Target, a MOSC domain-containing protein: MATIVELAYYPVKSCAPTAAGSVTIAPAGPSHDRAFLVTDPDGDYQTQRALPRLAVIRPAVSDDGTTLTLDAPDVEPCAVPIDVTGPRRPVTLFGEHFTGIDQGAPVAEWLATVLGGQYRLVRVPPEHERVTKGAVDGTASYADSAPLMLLSRASLESLNARLTAVGQPALPMRRFRANLVVDGWDAPFTEDRLRRFRVGDTELAFAKRCLRCAVVTVDQDTGRKQGPEPLRTLATFRRDSGGVAFGVKLSVLRGGKVSVGDELQVDAWGDAR

Starting design, a 70-residue minibinder: SEEYIDNLAFYLLLNVDTLSEETFNRLISELRSAIAASDSEAAFDWAQFAEDIAGLFRFSLEERRAAAGQ

In silico complex, binder last:
Amino acid sequence: MATIVELAYYPVKSCAPTAAGSVTIAPAGPSHDRAFLVTDPDGDYQTQRALPRLAVIRPAVSDDGTTLTLDAPDVEPCAVPIDVTGPRRPVTLFGEHFTGIDQGAPVAEWLATVLGGQYRLVRVPPEHERVTKGAVDGTASYADSAPLMLLSRASLESLNARLTAVGQPALPMRRFRANLVVDGWDAPFTEDRLRRFRVGDTELAFAKRCLRCAVVTVDQDTGRKQGPEPLRTLATFRRDSGGVAFGVKLSVLRGGKVSVGDELQVDAWGDAR
Amino acid sequence: SEEYIDNLAFYLLLNVDTLSEETFNRLISELRSAIAASDSEAAFDWAQFAEDIAGLFRFSLEERRAAAGQ
């Protein structure tokens, strides 16, 4: 039986996770997940691909949901009163056009200090509409392509065995930016066959395989690019349908609370492809 | 074809540490041309993946040159 062993959400896209003992799952994912986005002055999104230093920005949302704190090495933390009512401005994400609420000059100055250059922080507005396409469609705030990503410990152990066999260091789960980490399946890549499952009252469905890009080559603790691993090693055994697959993306059929230690109740399995 | 694009992209990725700059530049140009000529219905963003591979090659080339004292 598989159980949830880690939960995380990512308040700011491409920035560090917040680990959690439990989360409330809504259609757009865990509360606050990718609710904020760093853009350039024109509203174009920024990711670790161009700005690996995004990885070392540690956001935290206060318990009452009213303040975002950003921390990073060698700078004083910045506290941001979260604005959900201000003027909307255009935002571009993966070539699609959305809006965001600019969170103001103090955090923009802080971002300039950490990242070097001119950036804005925007928050997803309450009226946000987005369809994320997959085997089951969903929605998301500013996440890449789905509200949730799941990876098993067995899959990471399989990758790490291959990395160490070729003289490369084992990698932490953090490298892969999962929302849900599961344990209890003996076989690696069992999650590729998930189609529909429940965790308590929460119901989730397979959207697509998680196709990995150069972001997995960024060290999430240092914010530095490091050669081709694990992308190159994944390419030797996880090539499938035009990319390398590691983990699965999920859509939300019914929201609810999910906690570390909860079991998965699988309602439908599919083929590994 | 997408099979050609797939095979060339992964050949380049698997060999980023050993290909010469001349060979890599020739093959990445061929990959880019094949992607540009293909149907854009592919679920996977081959154009971005090719640019990711090119970035990894530049990193590798700089590392190789640093190790050689150049």

The binder's first helix lies against the target's L231, R232 and A235 and the loop from R239 to V244. Its third helix reaches target R49, A214 and the loop around P228. All structures and effects here are computed predictions, and real binding may differ. Each mutant is built from and compared with the parent sequence, the best design so far.

Is binding impaired by L13Y, which replaces a leucine resting against target L231 and R232?

Yes, severely, in the prediction. The mutant cannot be placed reliably, perhaps because tyrosine is too bulky here.

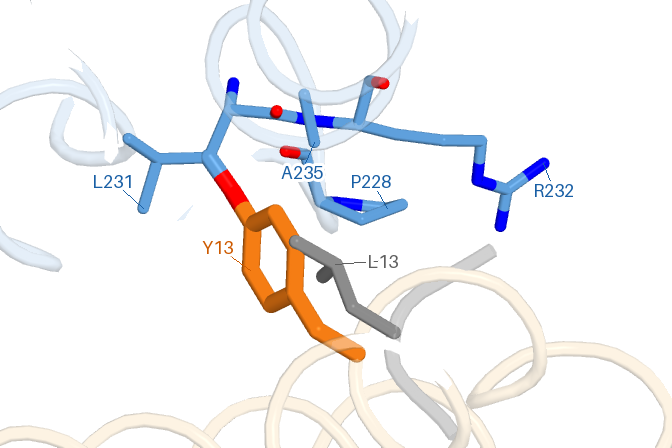
L13Y, with the old side chain gray, the new one orange, and target P228, L231, R232 and A235 blue. Here and below, any dashes link polar atoms that lie close in one sampled model; some don't hold up in repeat predictions, and the text doesn't count them.

Binder F10 nestles among target A235, R239, G243 and V244. Would F10E be a step backward?

Yes, predicted binding worsens greatly, and no dependable complex emerges. A carboxylate is probably a poor substitute for a ring covering nonpolar surface.

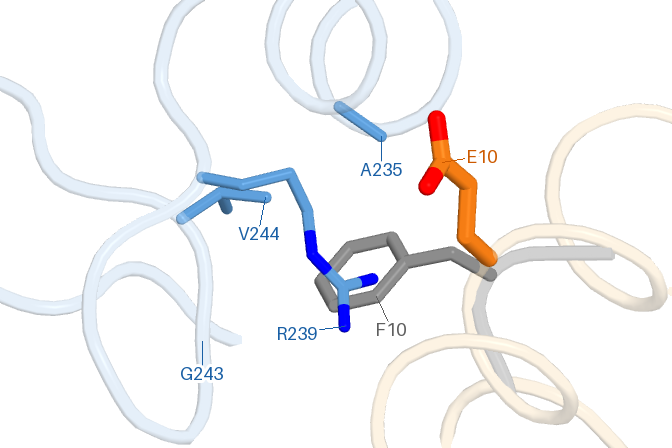
F10E beside target A235, R239, G243 and V244.

Binder L14 only grazes target R232, A235 and T236. Does L14F help, hurt or do neither?

It hurts predicted binding badly. The new ring leans on target R232, a contact that does not explain the drop.

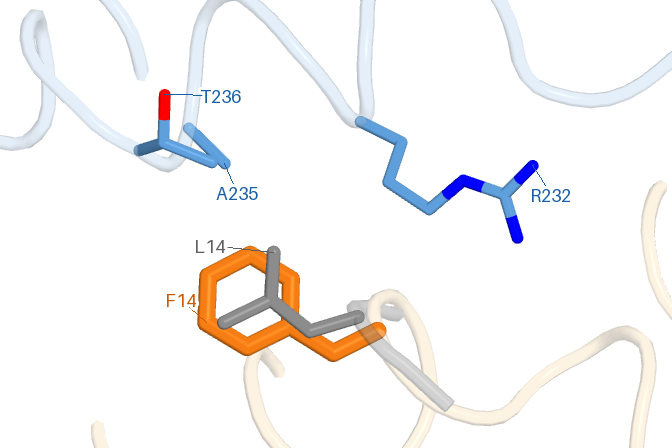
L14F beside target R232, A235 and T236.

In the binder's third helix, L56 touches target P228, and F59 touches target Q226 and G227. Gain, loss or no change from L56F with F59H?

A large predicted loss. F56 reaches target T217, G227, P228 and L231, but H59 only brushes Q226, and binder D52 loses its hydrogen bond to the target's A214 backbone. The bulkier F56 may shift the helix, though either mutation could be responsible.

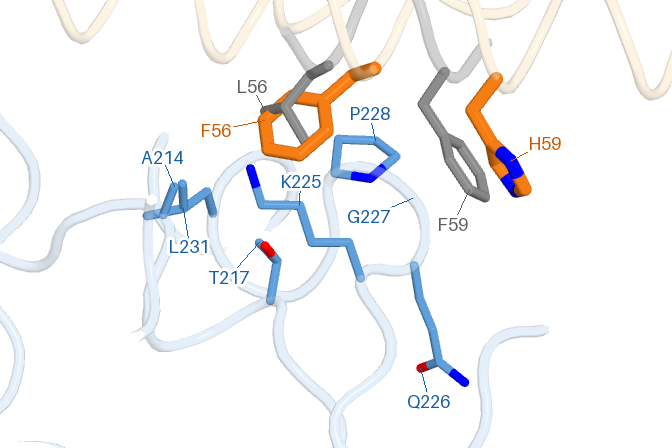
L56F and F59H near target A214, T217, Q226, G227 and P228.

Binder D52 holds that backbone bond and a salt bridge to target R49, while binder F10 sits between target A235 and V244. What's the verdict on F10Y with D52E?

Unfavorable, with much weaker binding expected. The mutant's placement is uncertain. Glutamate may be too long to preserve aspartate's bonds, but this pair cannot separate the two effects.

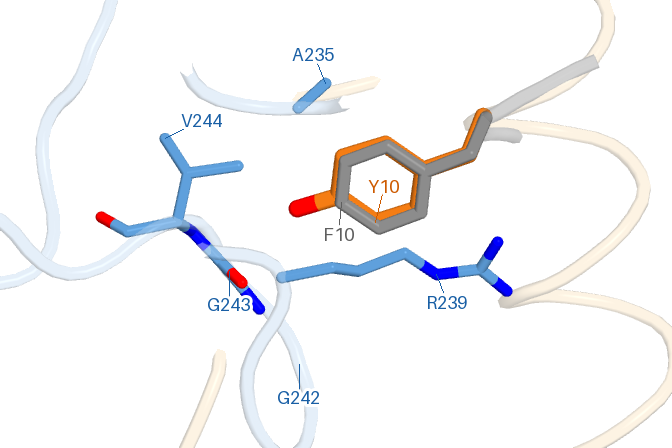
F10Y beside target A235, R239, G243 and V244.

Is the D6Y mutant, which replaces a first-helix aspartate salt-bridged to target R239, a poorer binder than the parent sequence?

Yes, it is modelled as far poorer. Y6 lies against target D240 and S241 and hydrogen-bonds to the D240 backbone. Meanwhile, binder N7, L13 and W46 lose their links to target R239, R232 and G242, respectively, suggesting that accommodating the ring disturbs the wider interface.

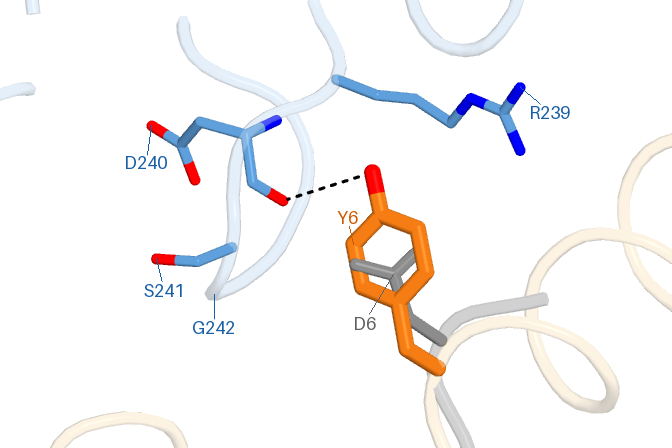
D6Y beside target R239, D240 and S241.

Binder F10 and L13 together cover target L231, R232, A235, R239, G243 and V244. Is binding impaired by F10T with L13F?

Yes, predicted binding falls sharply, leaving no trustworthy arrangement to inspect. Threonine may leave a gap, phenylalanine may crowd the target helix, or both.

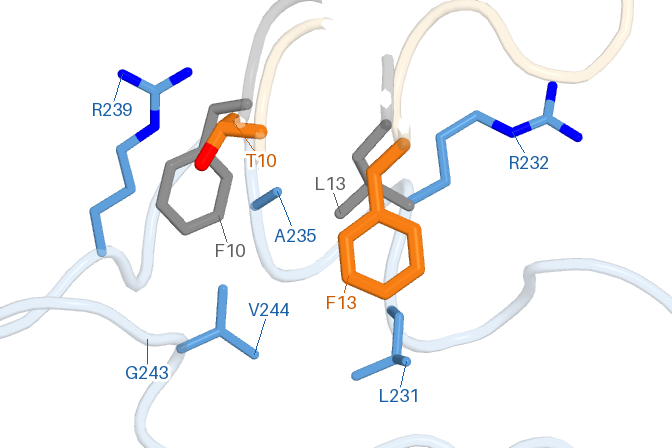
F10T and L13F near target L231, R232, A235 and R239.

Would F10I with L13N, replacing the same two residues on that patch, be a step backward?

Yes, a long one in the prediction, and the binder finds no convincing position. Isoleucine lacks the ring's broad face and asparagine is polar, so both could weaken nonpolar packing.

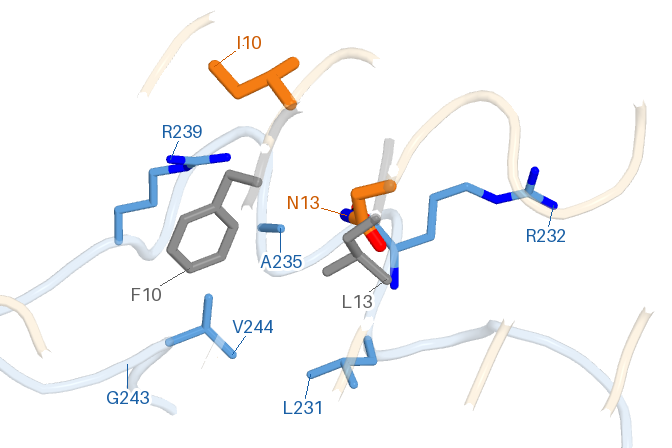
F10I and L13N near target L231, R232, A235 and V244.

Binder D6 pairs with target R239, while E63 in the binder's third helix has no lasting target contact. Is D6R with E63R helpful, harmful or neutral?

Helpful: predicted binding improves, and this mutant becomes the parent sequence. R6 skims target D240 and S241, and R63 skims target Q226 and G227. The salt bridge and binder N7's hydrogen bond to R239 both disappear, so they seem dispensable. Such light new contacts do not explain the gain, and neither mutation can be credited alone.

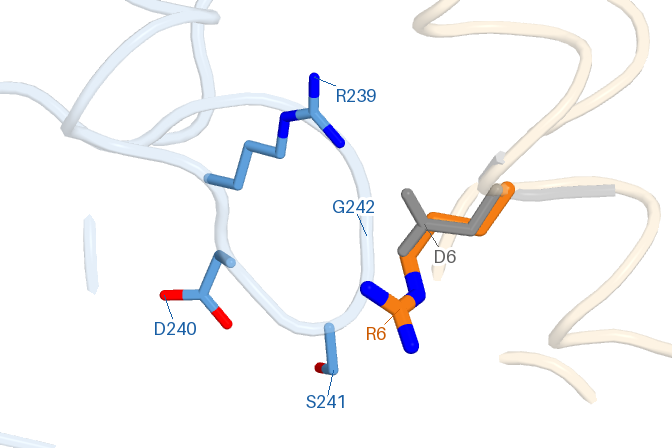
D6R beside target R239, D240 and S241.

Gain, loss or no change from F10Y alone, at the ring touching target A235, R239, G243 and V244?

Essentially no predicted change, so the parent sequence keeps F10. Y10 stays against target R239 and G243 and hydrogen-bonds to the backbones of D240 and G243, perhaps offsetting lost nonpolar contact. This casts suspicion on D52E in the earlier pair, although the parent sequence has since changed.

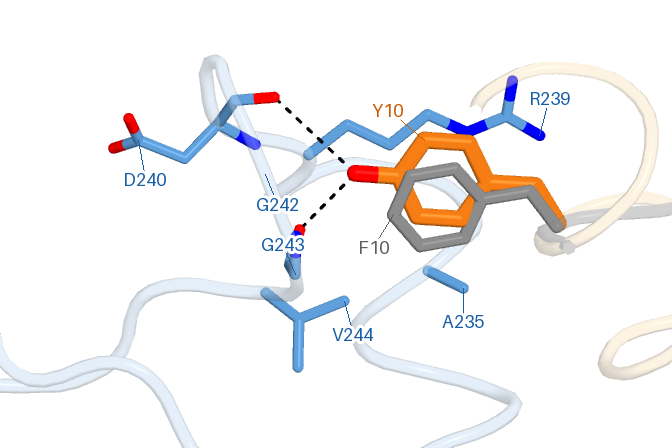
F10Y beside target R239, D240 and G243.

What's the verdict on R6M with L13A, where the arginine grazes target D240 and S241 and the leucine presses on target L231 and R232?

Strongly unfavorable for predicted binding, with no reliable placement. Alanine probably leaves the leucine's space unfilled, though R6M may contribute.

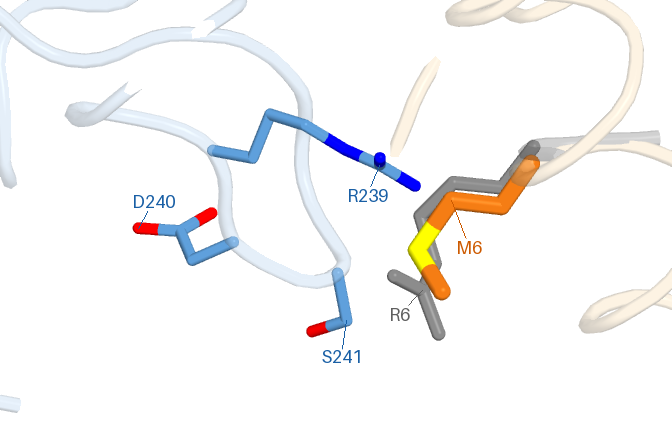
R6M beside target R239, D240 and S241.

Binder F59 now lies along target K225, Q226 and G227, and binder R63 brushes the latter two. Is the mutant with F59V and R63Y a poorer binder than the parent sequence?

Yes, it is expected to be poorer. Y63 settles against target Q226, but V59 hardly reaches Q226 and G227. The tyrosine may not make up for the ring lost from position 59.

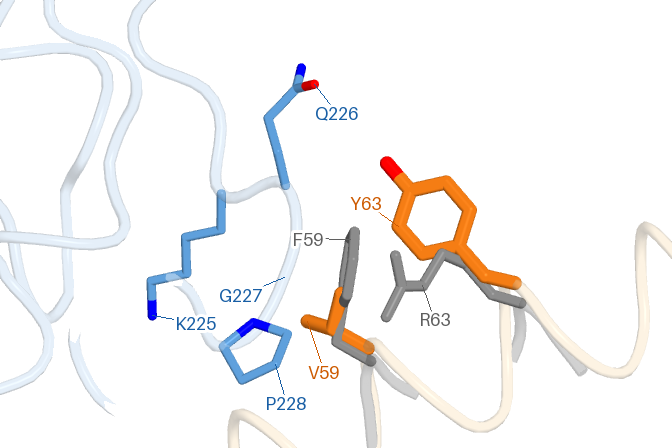
F59V and R63Y along target K225, Q226, G227 and P228.

Is binding impaired by F10R, which removes the ring lodged among target A235, R239, G243 and V244?

Yes, computed binding is weaker. R10 hydrogen-bonds to the target's A235 backbone and still touches R239, but this brings two positive charges together. Repulsion and reduced packing likely outweigh the new bond.

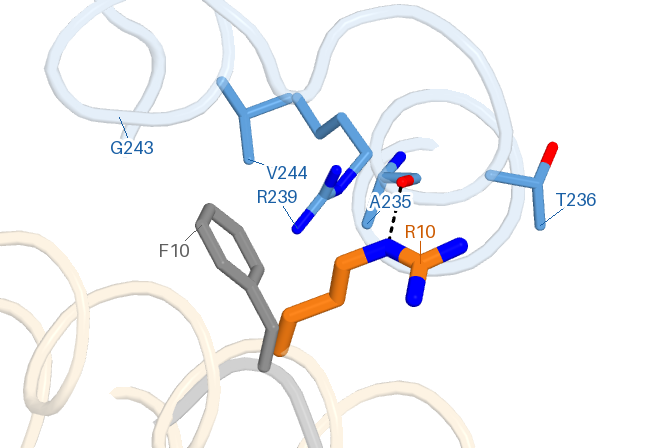
F10R beside target A235, R239, G243 and V244.

Would Q48F, replacing a third-helix glutamine that rests on target R49, be a step backward?

No, it is a predicted step forward, and it joins the parent sequence. F48 keeps the R49 contact and adds target F94 and C213, so burying more nonpolar surface plausibly explains the gain. Elsewhere, binder E2 gains a hydrogen bond to target S241, binder L13 reaches target A235, and binder R6 nears the like-charged target R273. Binder F44 leaves target L211, G242 and G243.

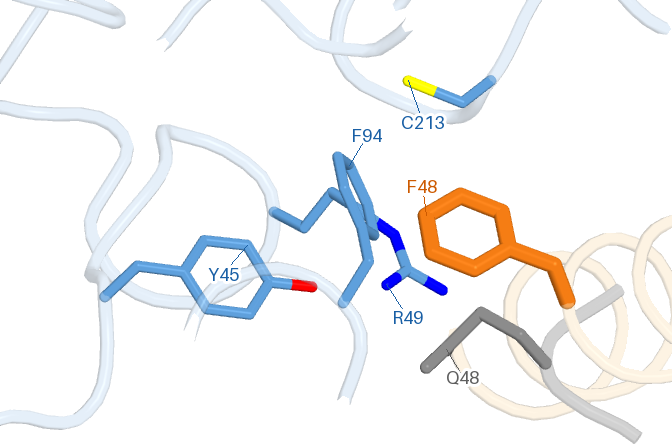
Q48F beside target Y45, R49, F94 and C213.

With binder R6 close to the positive charge of target R273, does R6H help, hurt or do neither?

Neither: predicted binding is about the same, and R6 stays. H6 rests on target R239, and binder F59 picks up target Q226. The neighboring positive charges apparently cost little.

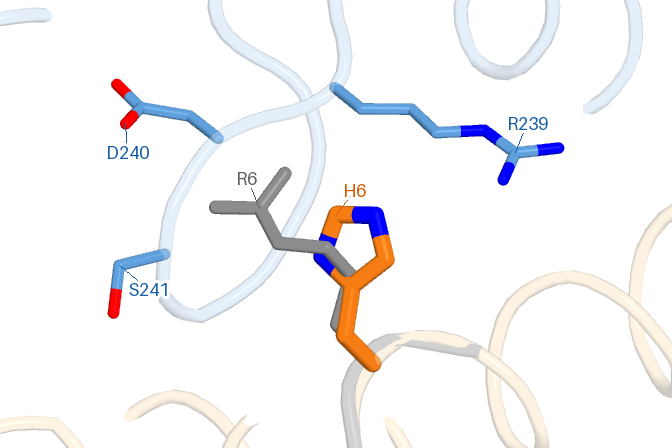
R6H beside target R239, D240 and S241.

Binder L13 now touches target L231, R232 and A235. Gain, loss or no change from L13Y in this parent sequence?

A large computed loss. Y13 keeps target L231 and A235 but loses R232, while binder F59 gains target Q226 and binder R6 moves away from target R273. With the same result in two backgrounds, tyrosine seems to fit this surface less well than leucine.

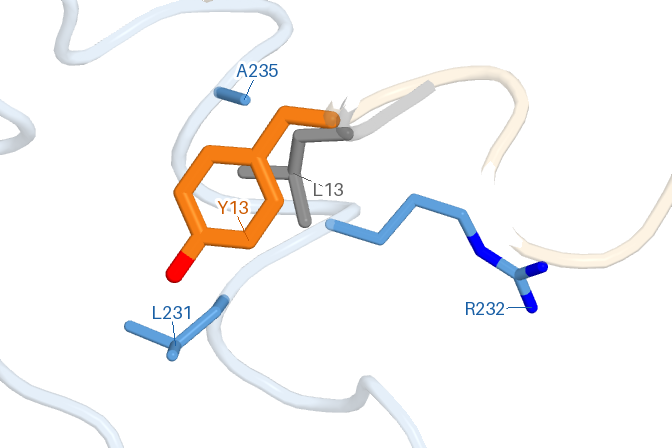
L13Y beside target L231, R232 and A235.

Which design comes out best overall?

It carries D6R, Q48F and E63R, has a confidently modelled interface, and is predicted to bind far better than the start: SEEYIRNLAFYLLLNVDTLSEETFNRLISELRSAIAASDSEAAFDWAFFAEDIAGLFRFSLERRRAAAGQ

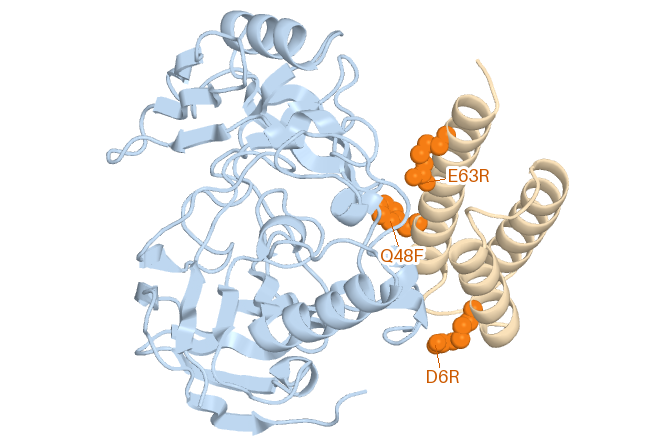
The final complex, with the target pale blue, the binder pale orange, and the D6R, Q48F and E63R side chains as orange spheres.

What does this target want from a binder?

On the binder's first helix, the predictions favor phenylalanine or tyrosine at position 10, against target R239 and G243, and leucine at 13, against target L231 and R232. They argue against charge at 10 and against tyrosine at 13 or phenylalanine at 14. Every mutant lacking L13 fares far worse, though most carry a second mutation. Position 6 accepts arginine or histidine and needs no salt bridge, but tyrosine there is disfavored.

On the third helix, the predictions favor phenylalanine at 48, reaching target R49, F94 and C213, the only gain traced to a single mutation. Evidence from paired mutations is less direct. It supports keeping binder D52 for its bonds to target R49 and A214, keeping binder L56 and F59 along the target loop from K225 to P228, and using arginines at 6 and 63 together. Extra contacts appear to offer little when they displace this central packing.